Client: The site I'm asking about centers on a tryptophan in a strand of the target, a Ricin B lectin domain-containing protein from Streptomyces. A second tryptophan sits in a nearby loop. The binder is a 67-residue minibinder. Here are the two starting sequences.

Target: MDSADVGAAACTVKNWGYSFSYKCDDPPAYADWDGNGTTDEIFAIAPNRKIYHSWDAANGWKEMPNGGRADYTIQACWADGRRTITVSVGNGQSQGVRWSSHFNQRWIGWYKSAKCDI

Starting binder: DEIVDIIVEDRRTGRSFRSQVYATKYYPPEDSREYLYVYRNGREYEYRREDGYYVRETSDYRIRIRA

This is the structural model for those sequences.
Amino acid sequence: MDSADVGAAACTVKNWGYSFSYKCDDPPAYADWDGNGTTDEIFAIAPNRKIYHSWDAANGWKEMPNGGRADYTIQACWADGRRTITVSVGNGQSQGVRWSSHFNQRWIGWYKSAKCDI
Amino acid sequence: DEIVDIIVEDRRTGRSFRSQVYATKYYPPEDSREYLYVYRNGREYEYRREDGYYVRETSDYRIRIRA
Repeated sequence: MDSADVGAAACTVKNWGYSFSYKCDDPPAYADWDGNGTTDEIFAIAPNRKIYHSWDAANGWKEMPNGGRADYTIQACWADGRRTITVSVGNGQSQGVRWSSHFNQRWIGWYKSAKCDI
Repeated sequence: DEIVDIIVEDRRTGRSFRSQVYATKYYPPEDSREYLYVYRNGREYEYRREDGYYVRETSDYRIRIRA
């Protein structure tokens, strides 16, 4: 079978000098936490389903604390006064189970949550 | 589907942030200057035109998409 005719193709994003490969139907979630027009943090899921994030000072892409496996990045948002990232597990972006992590001195996740689906 | 850049104001605090969501936009042929419908996560979200933006409000957020 020719690899060009089924499944999601791989895409690349490059931020702060570091590239990340992701499924093209699951683009990264971008967060401009203070609304100033500059992206502050990016979240993405690798083809091996591990969840990563990156920011200016990260020196690359780092796996989110507490590990986890997911299929789609849903949205980064302020929820309950905290920076929050929601991902989904399961087939199709619209039908998967939502899981979130939020920042309070460190990332605290993953827990089931409908937050950041706005 | 496409990436939709949304501008979000938290109505309780006035804090603004931006987020990108993967969604489908639909401009109804009869009302495209007045409404935009956004489909994501199995749901339909109605935005109404206000100047240079399509706007939707929830109890917690005011959400804008550039027209």

What should I know before we discuss substitutions?

Consultant: The structures and the binding verdicts alike are computed predictions, not measurements. The central tryptophan is the target's Trp78, and the one in the loop is Trp33. Ile118, near the target's end, is a second nonpolar landmark. The starting design is the first incumbent, and each step is judged against whichever design is the incumbent at that point.

Client: First step: does binding survive V8E, Y47M and R56I intact?

Consultant: No, it is predicted to weaken greatly, so the incumbent stays. In the binder, Val8 on strand 1 packs against the target's Ile118, Arg56 on strand 5 hydrogen-bonds to that residue's backbone, and Tyr47 on strand 4 only grazes it. The variant has no reliable modelled pose. Glutamate probably hurts by setting a charge against nonpolar Ile118.

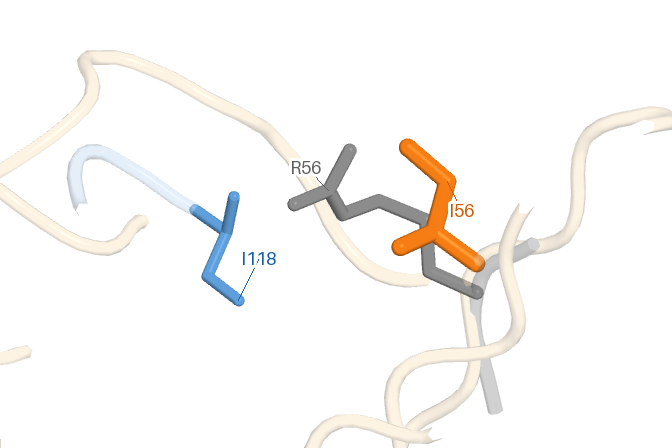
R56I beside the target's Ile118, modelled onto the earlier pose, with the old side chain gray, the new one orange and the target blue. Throughout, dashed lines are the polar contacts of just the one model drawn; the text follows the consensus of the predictions, so the two can differ.

Client: Next step: any binding benefit from Y22F, R40I and Y47P?

Consultant: None. It's a large predicted liability, and the incumbent is unchanged. Binder Tyr22, on strand 2, packs on the target's Pro27. Arg40, on strand 3, hydrogen-bonds to the backbone of Ile74 and forms a salt bridge with Asp117. Isoleucine can do neither, which may explain much of the loss, though the new pose is too uncertain to read.

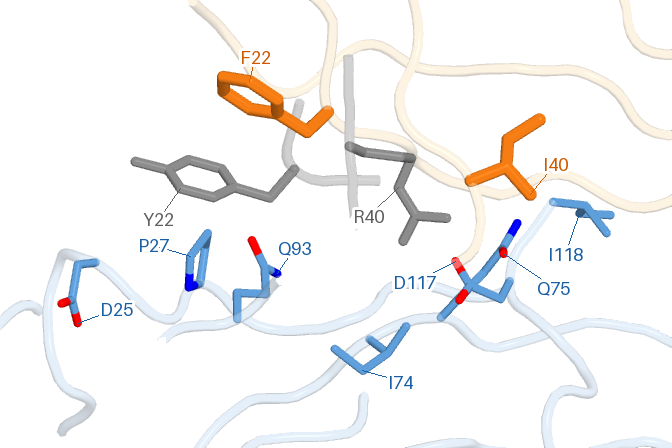
Y22F and R40I near the target's Pro27, Ile74 and Asp117, modelled onto the earlier pose.

Client: Would F17R, S19N and Q20W tighten or loosen the grip on the target?

Consultant: Loosen it, by a wide predicted margin; the incumbent holds. All three positions lie on binder strand 2. Phe17 packs on the target's Trp33, Cys77 and Trp78. Ser19 hydrogen-bonds to Gln75 and to the backbone of Ala76, and Gln20 packs on Tyr30. None of these contacts can be confirmed in the variant. Arginine likely brings an unwelcome charge to the nonpolar pocket around position 17.

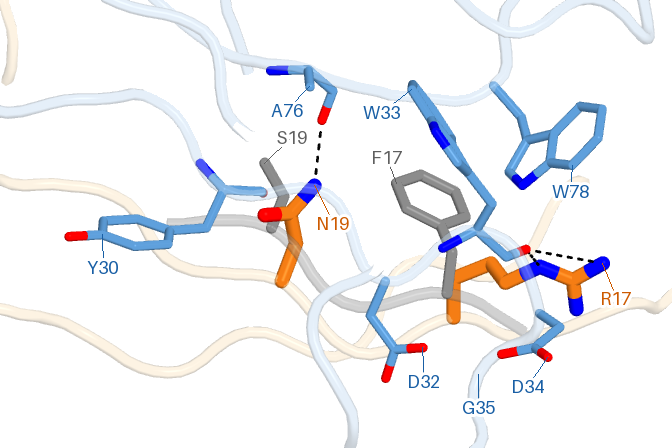
F17R and S19N near the target's Trp33, Ala76 and Trp78.

Client: Does the S19T, G42R, Y61V variant bind the target more tightly than the incumbent does?

Consultant: No, far less tightly, according to the prediction, so nothing carries forward. Besides Ser19, this step alters Gly42, a loop residue lightly touching the target's Ser94, and Tyr61 on strand 6. Tyr61 hydrogen-bonds to the backbone of Trp78 and packs on Ile118. Valine has no polar group to replace that hydrogen bond, a plausible cost. The model settles on no trustworthy placement.

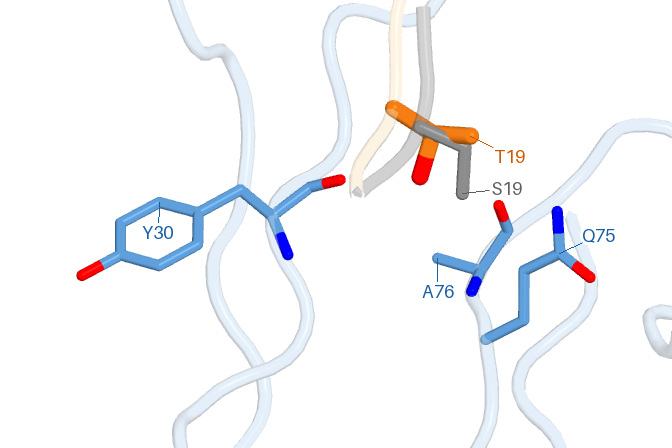
S19T near the target's Tyr30, Gln75 and Ala76, modelled onto the earlier pose.

Client: Does binding survive R15L, F17Y and R56K intact?

Consultant: No, it weakens, plainly rather than drastically, in the prediction. The incumbent remains. Binder Arg15, on strand 2, packs on Trp78, beside Phe17's contacts with both tryptophans, while Arg56 reaches the backbone of Ile118. Tyrosine keeps an aromatic ring and lysine keeps a positive charge, so the old contacts don't explain which change costs most, and the new pose is unclear.

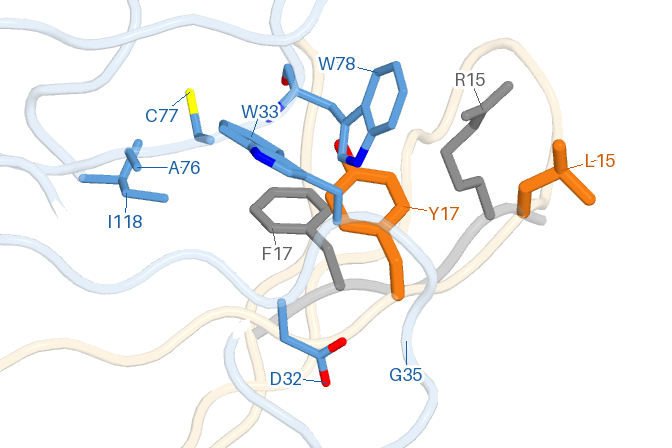
R15L and F17Y near the target's Trp33, Cys77 and Trp78.

Client: Any binding benefit from F17I and R18Y?

Consultant: None. It's a predicted liability, again a plain one, and the incumbent stands. Arg18, next to Phe17 on strand 2, pairs backbone to backbone with the target's Asp32 and also packs on it. Tyrosine lacks the positive charge that suits an aspartate, which may contribute. The isoleucine's contacts can't be judged without a dependable pose.

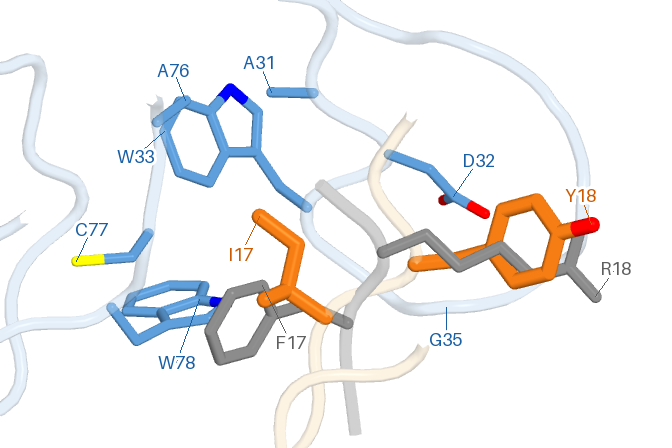
F17I and R18Y near the target's Asp32, Trp33 and Trp78.

Client: Would S16G, F17Q and R40D tighten or loosen the grip?

Consultant: Loosen it, heavily, by prediction; the incumbent is kept. Ser16 only brushes Trp33, Asp34 and Gly35, whereas Phe17 and Arg40 have substantial contacts. R40D replaces a positive partner of the target's Asp117 with a negative one, so repulsion is a likely factor. The modelled complex is too uncertain to show what remains.

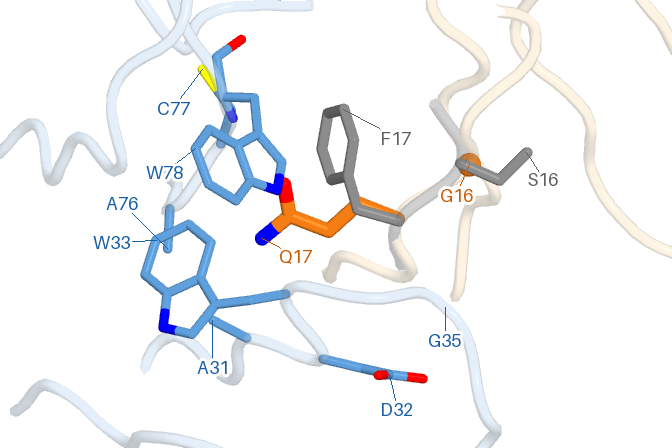
S16G and F17Q near the target's Trp33, Gly35 and Trp78, modelled onto the earlier pose.

Client: Does the S19R, Y22L variant bind more tightly than the incumbent does?

Consultant: No, much less tightly, the prediction says, and the incumbent is retained. Ser19 is a small residue held by hydrogen bonds to Gln75 and the Ala76 backbone; Tyr22 rests on Pro27. A long, charged arginine probably can't take over the compact serine's role. No new arrangement is predicted with confidence.

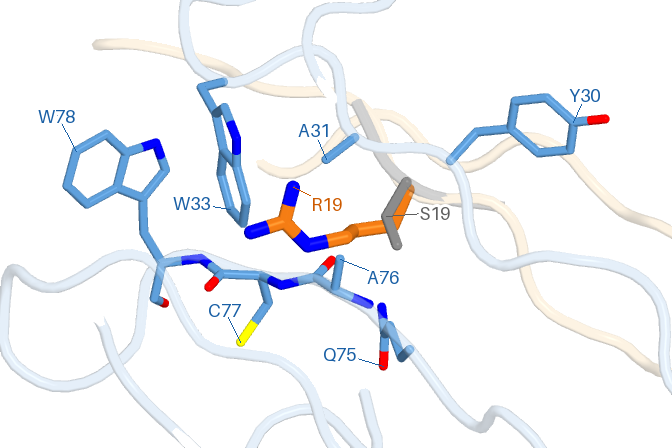
S19R near the target's Tyr30, Gln75 and Ala76, modelled onto the earlier pose.

Client: Does binding survive Q20P, E46L and E50R intact?

Consultant: Yes, and it improves, by a large predicted margin. All three substitutions carry forward in the new incumbent. Pro20 still packs on the target's Tyr30, as Gln20 did. Positions 46 and 50, both on strand 4, have no steady target contact before or after. Phe17 additionally packs on Ile118. A nonpolar proline may suit the tyrosine ring better, but the three changes came together and the contacts don't settle the credit.

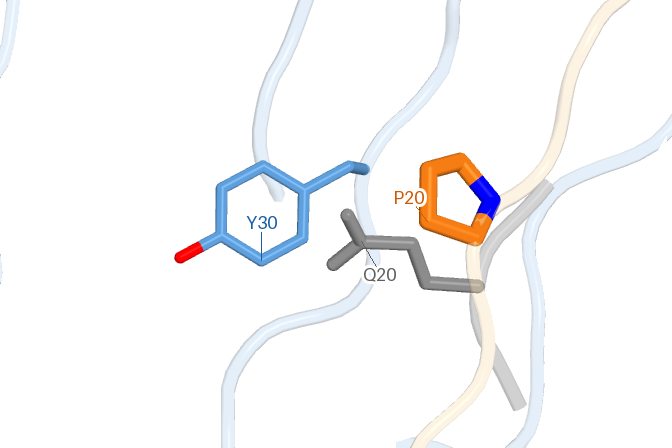
Q20P beside the target's Tyr30.

Client: Any binding benefit from D10E and P20Q, which restores the original glutamine?

Consultant: None. It's a large predicted liability, so the incumbent keeps Asp10 and Pro20. Asp10, on strand 1, lightly touches Trp78 and Gly81. Glu10 packs on Trp78 and hydrogen-bonds to the backbone of Asp80 and Gly81. Gln20 still packs on Tyr30, but Tyr45 no longer packs on Ile118. The gains at position 10 don't explain the decline; losing the proline may.

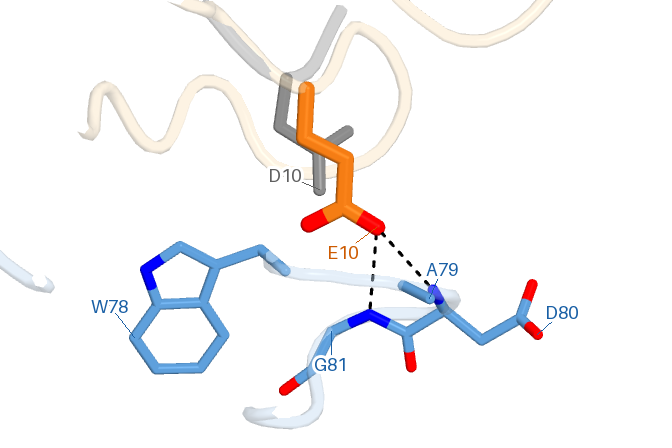
D10E near the target's Trp78, Asp80 and Gly81.

Client: Would F17W, Y45R and Y61F tighten or loosen the grip?

Consultant: Loosen it, strongly, in the prediction; the incumbent is untouched. Trp17 keeps Trp33, Cys77 and Trp78 and gains a hydrogen bond to the Ala76 backbone, but loses Ile118. On strand 4, Tyr45's hydrogen bond to Asp117 gives way to Arg45's salt bridge, with Ile118 still packed. Asn41 now packs on Asp117. Phe61 keeps Ile118 but loses the hydrogen bond to Trp78's backbone, a possible cost. The contacts alone don't account for so large a drop.

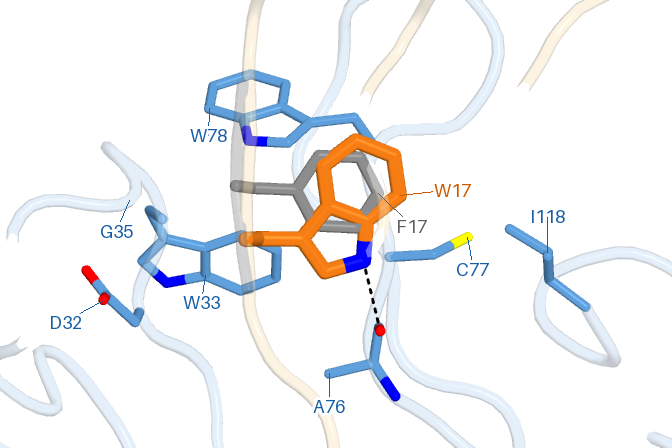
F17W near the target's Trp33, Ala76 and Trp78.

Client: Does the D10E, I63L variant bind more tightly than the incumbent does?

Consultant: No, far less tightly, as predicted, and neither change is kept. Ile63, on strand 6, packs on the target's Ile118, while Asp10 makes only light contact. Leucine is just as nonpolar as isoleucine, so the old contacts don't explain the size of the loss, and the new pose is unreliable.

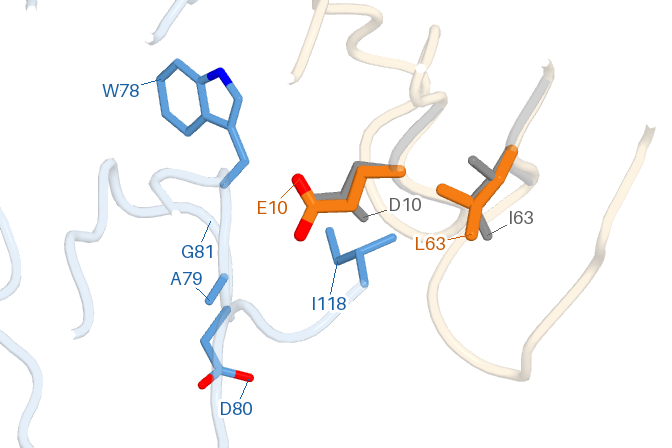
D10E and I63L near the target's Trp78, Gly81 and Ile118, modelled onto the earlier pose.

Client: Does binding survive R18Y, S19T and I63L intact?

Consultant: No, it is predicted to weaken severely; the incumbent stays put. Arg18 lies against Asp32, Ser19 hydrogen-bonds to the Ala76 backbone, and Ile63 packs on Ile118. The variant's contacts can't be resolved. As before, giving up arginine's charge beside Asp32 is a reasonable suspect, though the step doesn't isolate it.

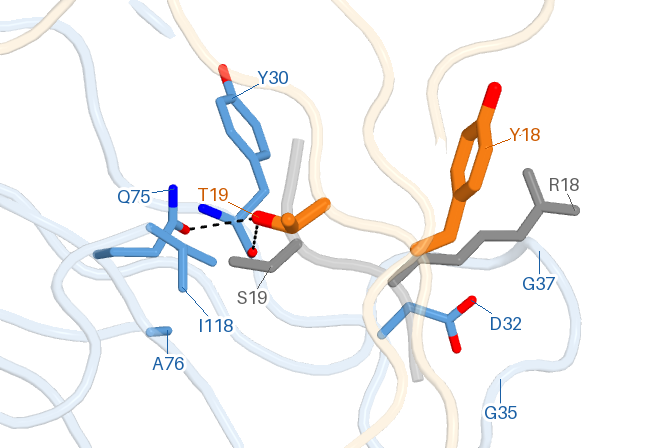
R18Y and S19T near the target's Asp32, Gln75 and Ala76.

Client: Any binding benefit from S19K, P20W and R56L?

Consultant: None. It's a serious predicted liability, and the incumbent survives. Ser19 and Pro20 meet Ala76 and Tyr30 respectively, while Arg56 now only skims Ile118. Tryptophan is far bulkier than proline and may not fit against Tyr30 in the same way. The prediction gives no firm pose to test that.

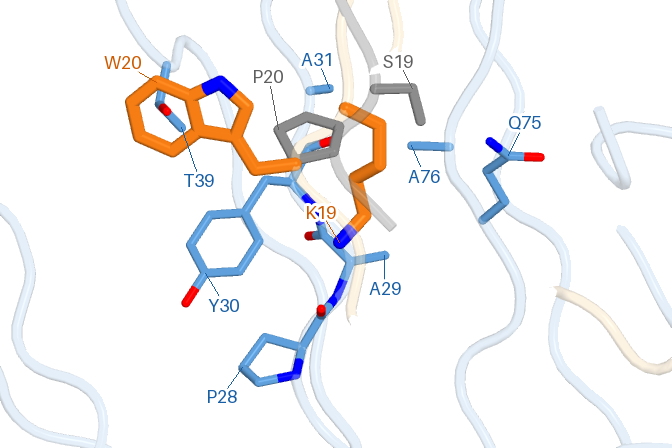
S19K and P20W near the target's Tyr30, Gln75 and Ala76, modelled onto the earlier pose.

Client: Would S19R, Y45A and I63F tighten or loosen the grip?

Consultant: Loosen it, by a large predicted amount, leaving the incumbent in place. Tyr45 hydrogen-bonds to Asp117 and packs on Ile118, which Ile63 also covers. Alanine has neither tyrosine's polar group nor its ring, so both contacts are probably diminished. Where the variant would sit remains uncertain.

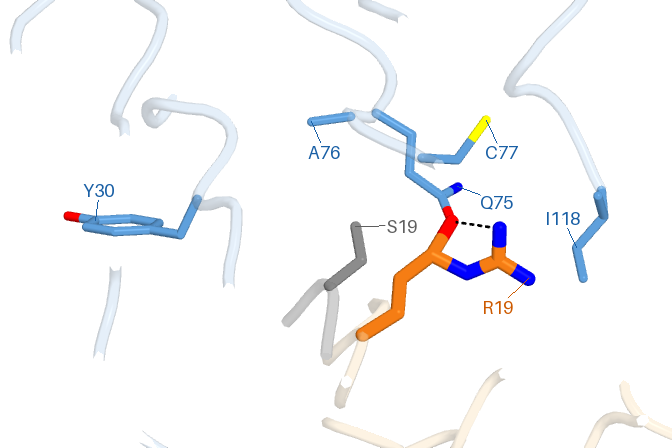
S19R near the target's Gln75, Ala76 and Cys77.

Client: Does the R40Q, R56Y variant bind more tightly than the incumbent does?

Consultant: No, considerably less tightly, on the prediction, so both arginines stay. Arg40 contacts the Ile74 backbone and forms a salt bridge with Asp117; Arg56 has only slight contact with Ile118. Glutamine is polar but uncharged, so it can't supply that salt bridge, a likely part of the loss. The replacement contacts are unknown.

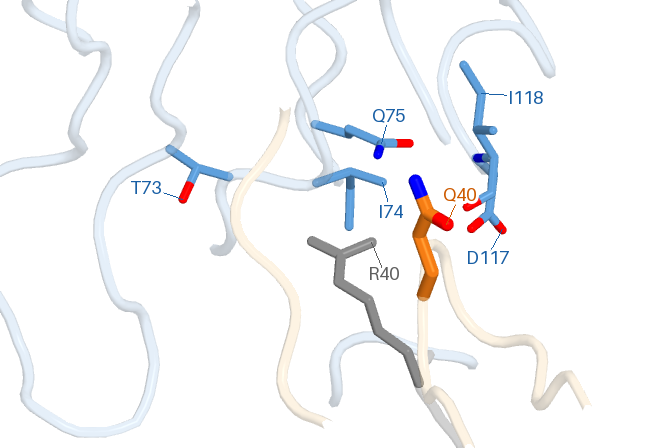
R40Q near the target's Ile74, Gln75 and Asp117, modelled onto the earlier pose.

Client: Does binding survive R15F, F17Y and S19A intact?

Consultant: No, it weakens greatly in the prediction, and the incumbent persists. Arg15 packs on Trp78, Phe17 covers Trp33, Cys77, Trp78 and Ile118, and Ser19 hydrogen-bonds to the Ala76 backbone. Alanine's side chain cannot make that hydrogen bond, one probable cost among three changes. Again, the modelled pose isn't dependable.

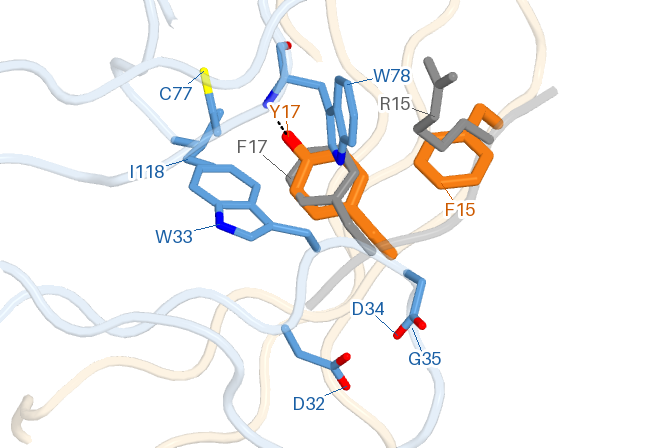
R15F and F17Y near the target's Trp33, Cys77 and Trp78.

Client: Any binding benefit from D10E and F17M?

Consultant: Yes, a plain predicted benefit, and both carry forward in the new incumbent. Glu10 packs on Trp78, Ala79 and Asp80 and hydrogen-bonds to the backbone of Asp80 and Gly81, despite its like charge near Asp80. Met17 packs on Ala31, Trp33, Ala76, Cys77 and Trp78, giving up Ile118. Arg15 gains the Gly81 backbone and Arg18 a salt bridge with Asp32, while Arg40 loses its salt bridge with Asp117. Methionine's flexible nonpolar chain may suit this pocket, but the pair isn't separated.

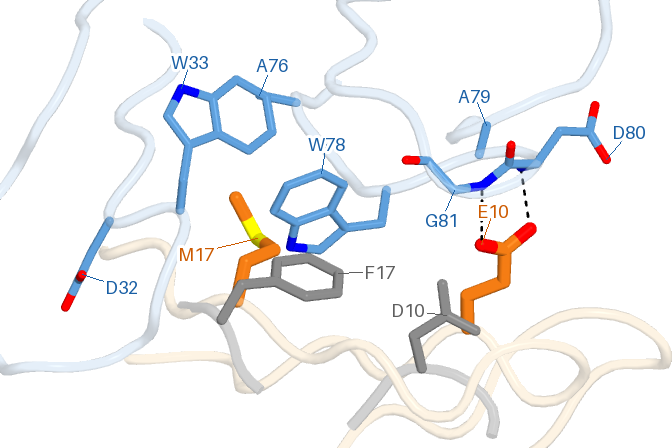
D10E and F17M near the target's Trp33, Trp78, Asp80 and Gly81.

Client: Would R15W and R18S tighten or loosen the grip?

Consultant: Loosen it, plainly, by prediction; the incumbent stays. Trp15 still packs on Trp78 but loses the hydrogen bond to Gly81's backbone. Ser18 keeps the backbone pairing with Asp32 and hydrogen-bonds to that residue, but the salt bridge and the contacts with Gly37 are gone. Losing arginine's charge probably matters.

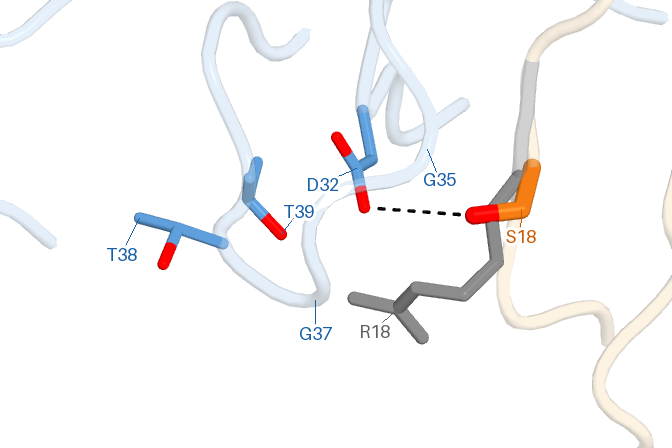
R18S near the target's Asp32, Gly35 and Gly37.

Client: Which design stands at the end, and what does this target want from a binder?

Consultant: The overall best is the D10E, F17M variant, which also carries Q20P, E46L and E50R. It is predicted to bind far better than the start.

Final binder: DEIVDIIVEERRTGRSMRSPVYATKYYPPEDSREYLYVYRNGREYLYRRRDGYYVRETSDYRIRIRA

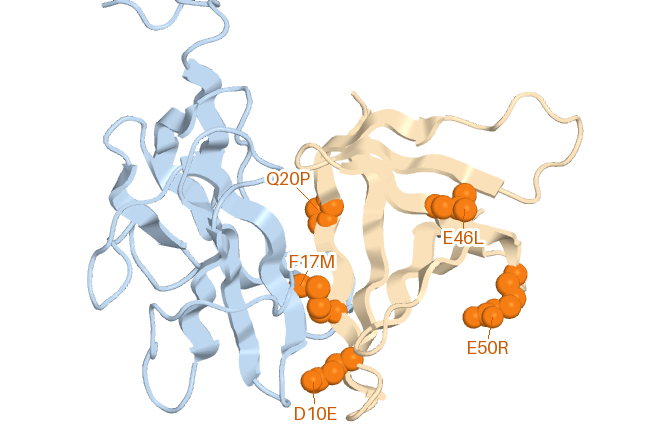
The whole final complex, with the target pale blue, the binder pale orange and the side chains changed from the start as orange spheres.

Consultant: The predictions favor strand 2 as the core of the interface. Position 17 faces Trp33, Cys77 and Trp78 and does best with a flexible nonpolar methionine; arginine, glutamine, tyrosine, tryptophan and isoleucine all lose there, always with other changes. Position 19 favors small, polar serine, and position 20 favors proline against Tyr30. Arginine is preferred at 15, beside Trp78, and at 18, beside Asp32.

Around Ile118, keep Val8 and Ile63 nonpolar and retain Tyr45 and Tyr61, which can both pack and hydrogen-bond. Tyr22 belongs against Pro27. Arginine is favored at 40, near Ile74 and Gln75, and at 56, near Ile118's backbone; in the final pose, Arg43 forms the salt bridge with Asp117. Glu10 reaches the backbone of Asp80 and Gly81, but D10E loses in two other combinations, so its value may depend on its partners.

Avoid placing charge in the nonpolar pocket, removing positive charge near the target's aspartates, or enlarging Ser19. Hold each lesson loosely: every step changes several residues at once, so no single substitution is proven responsible.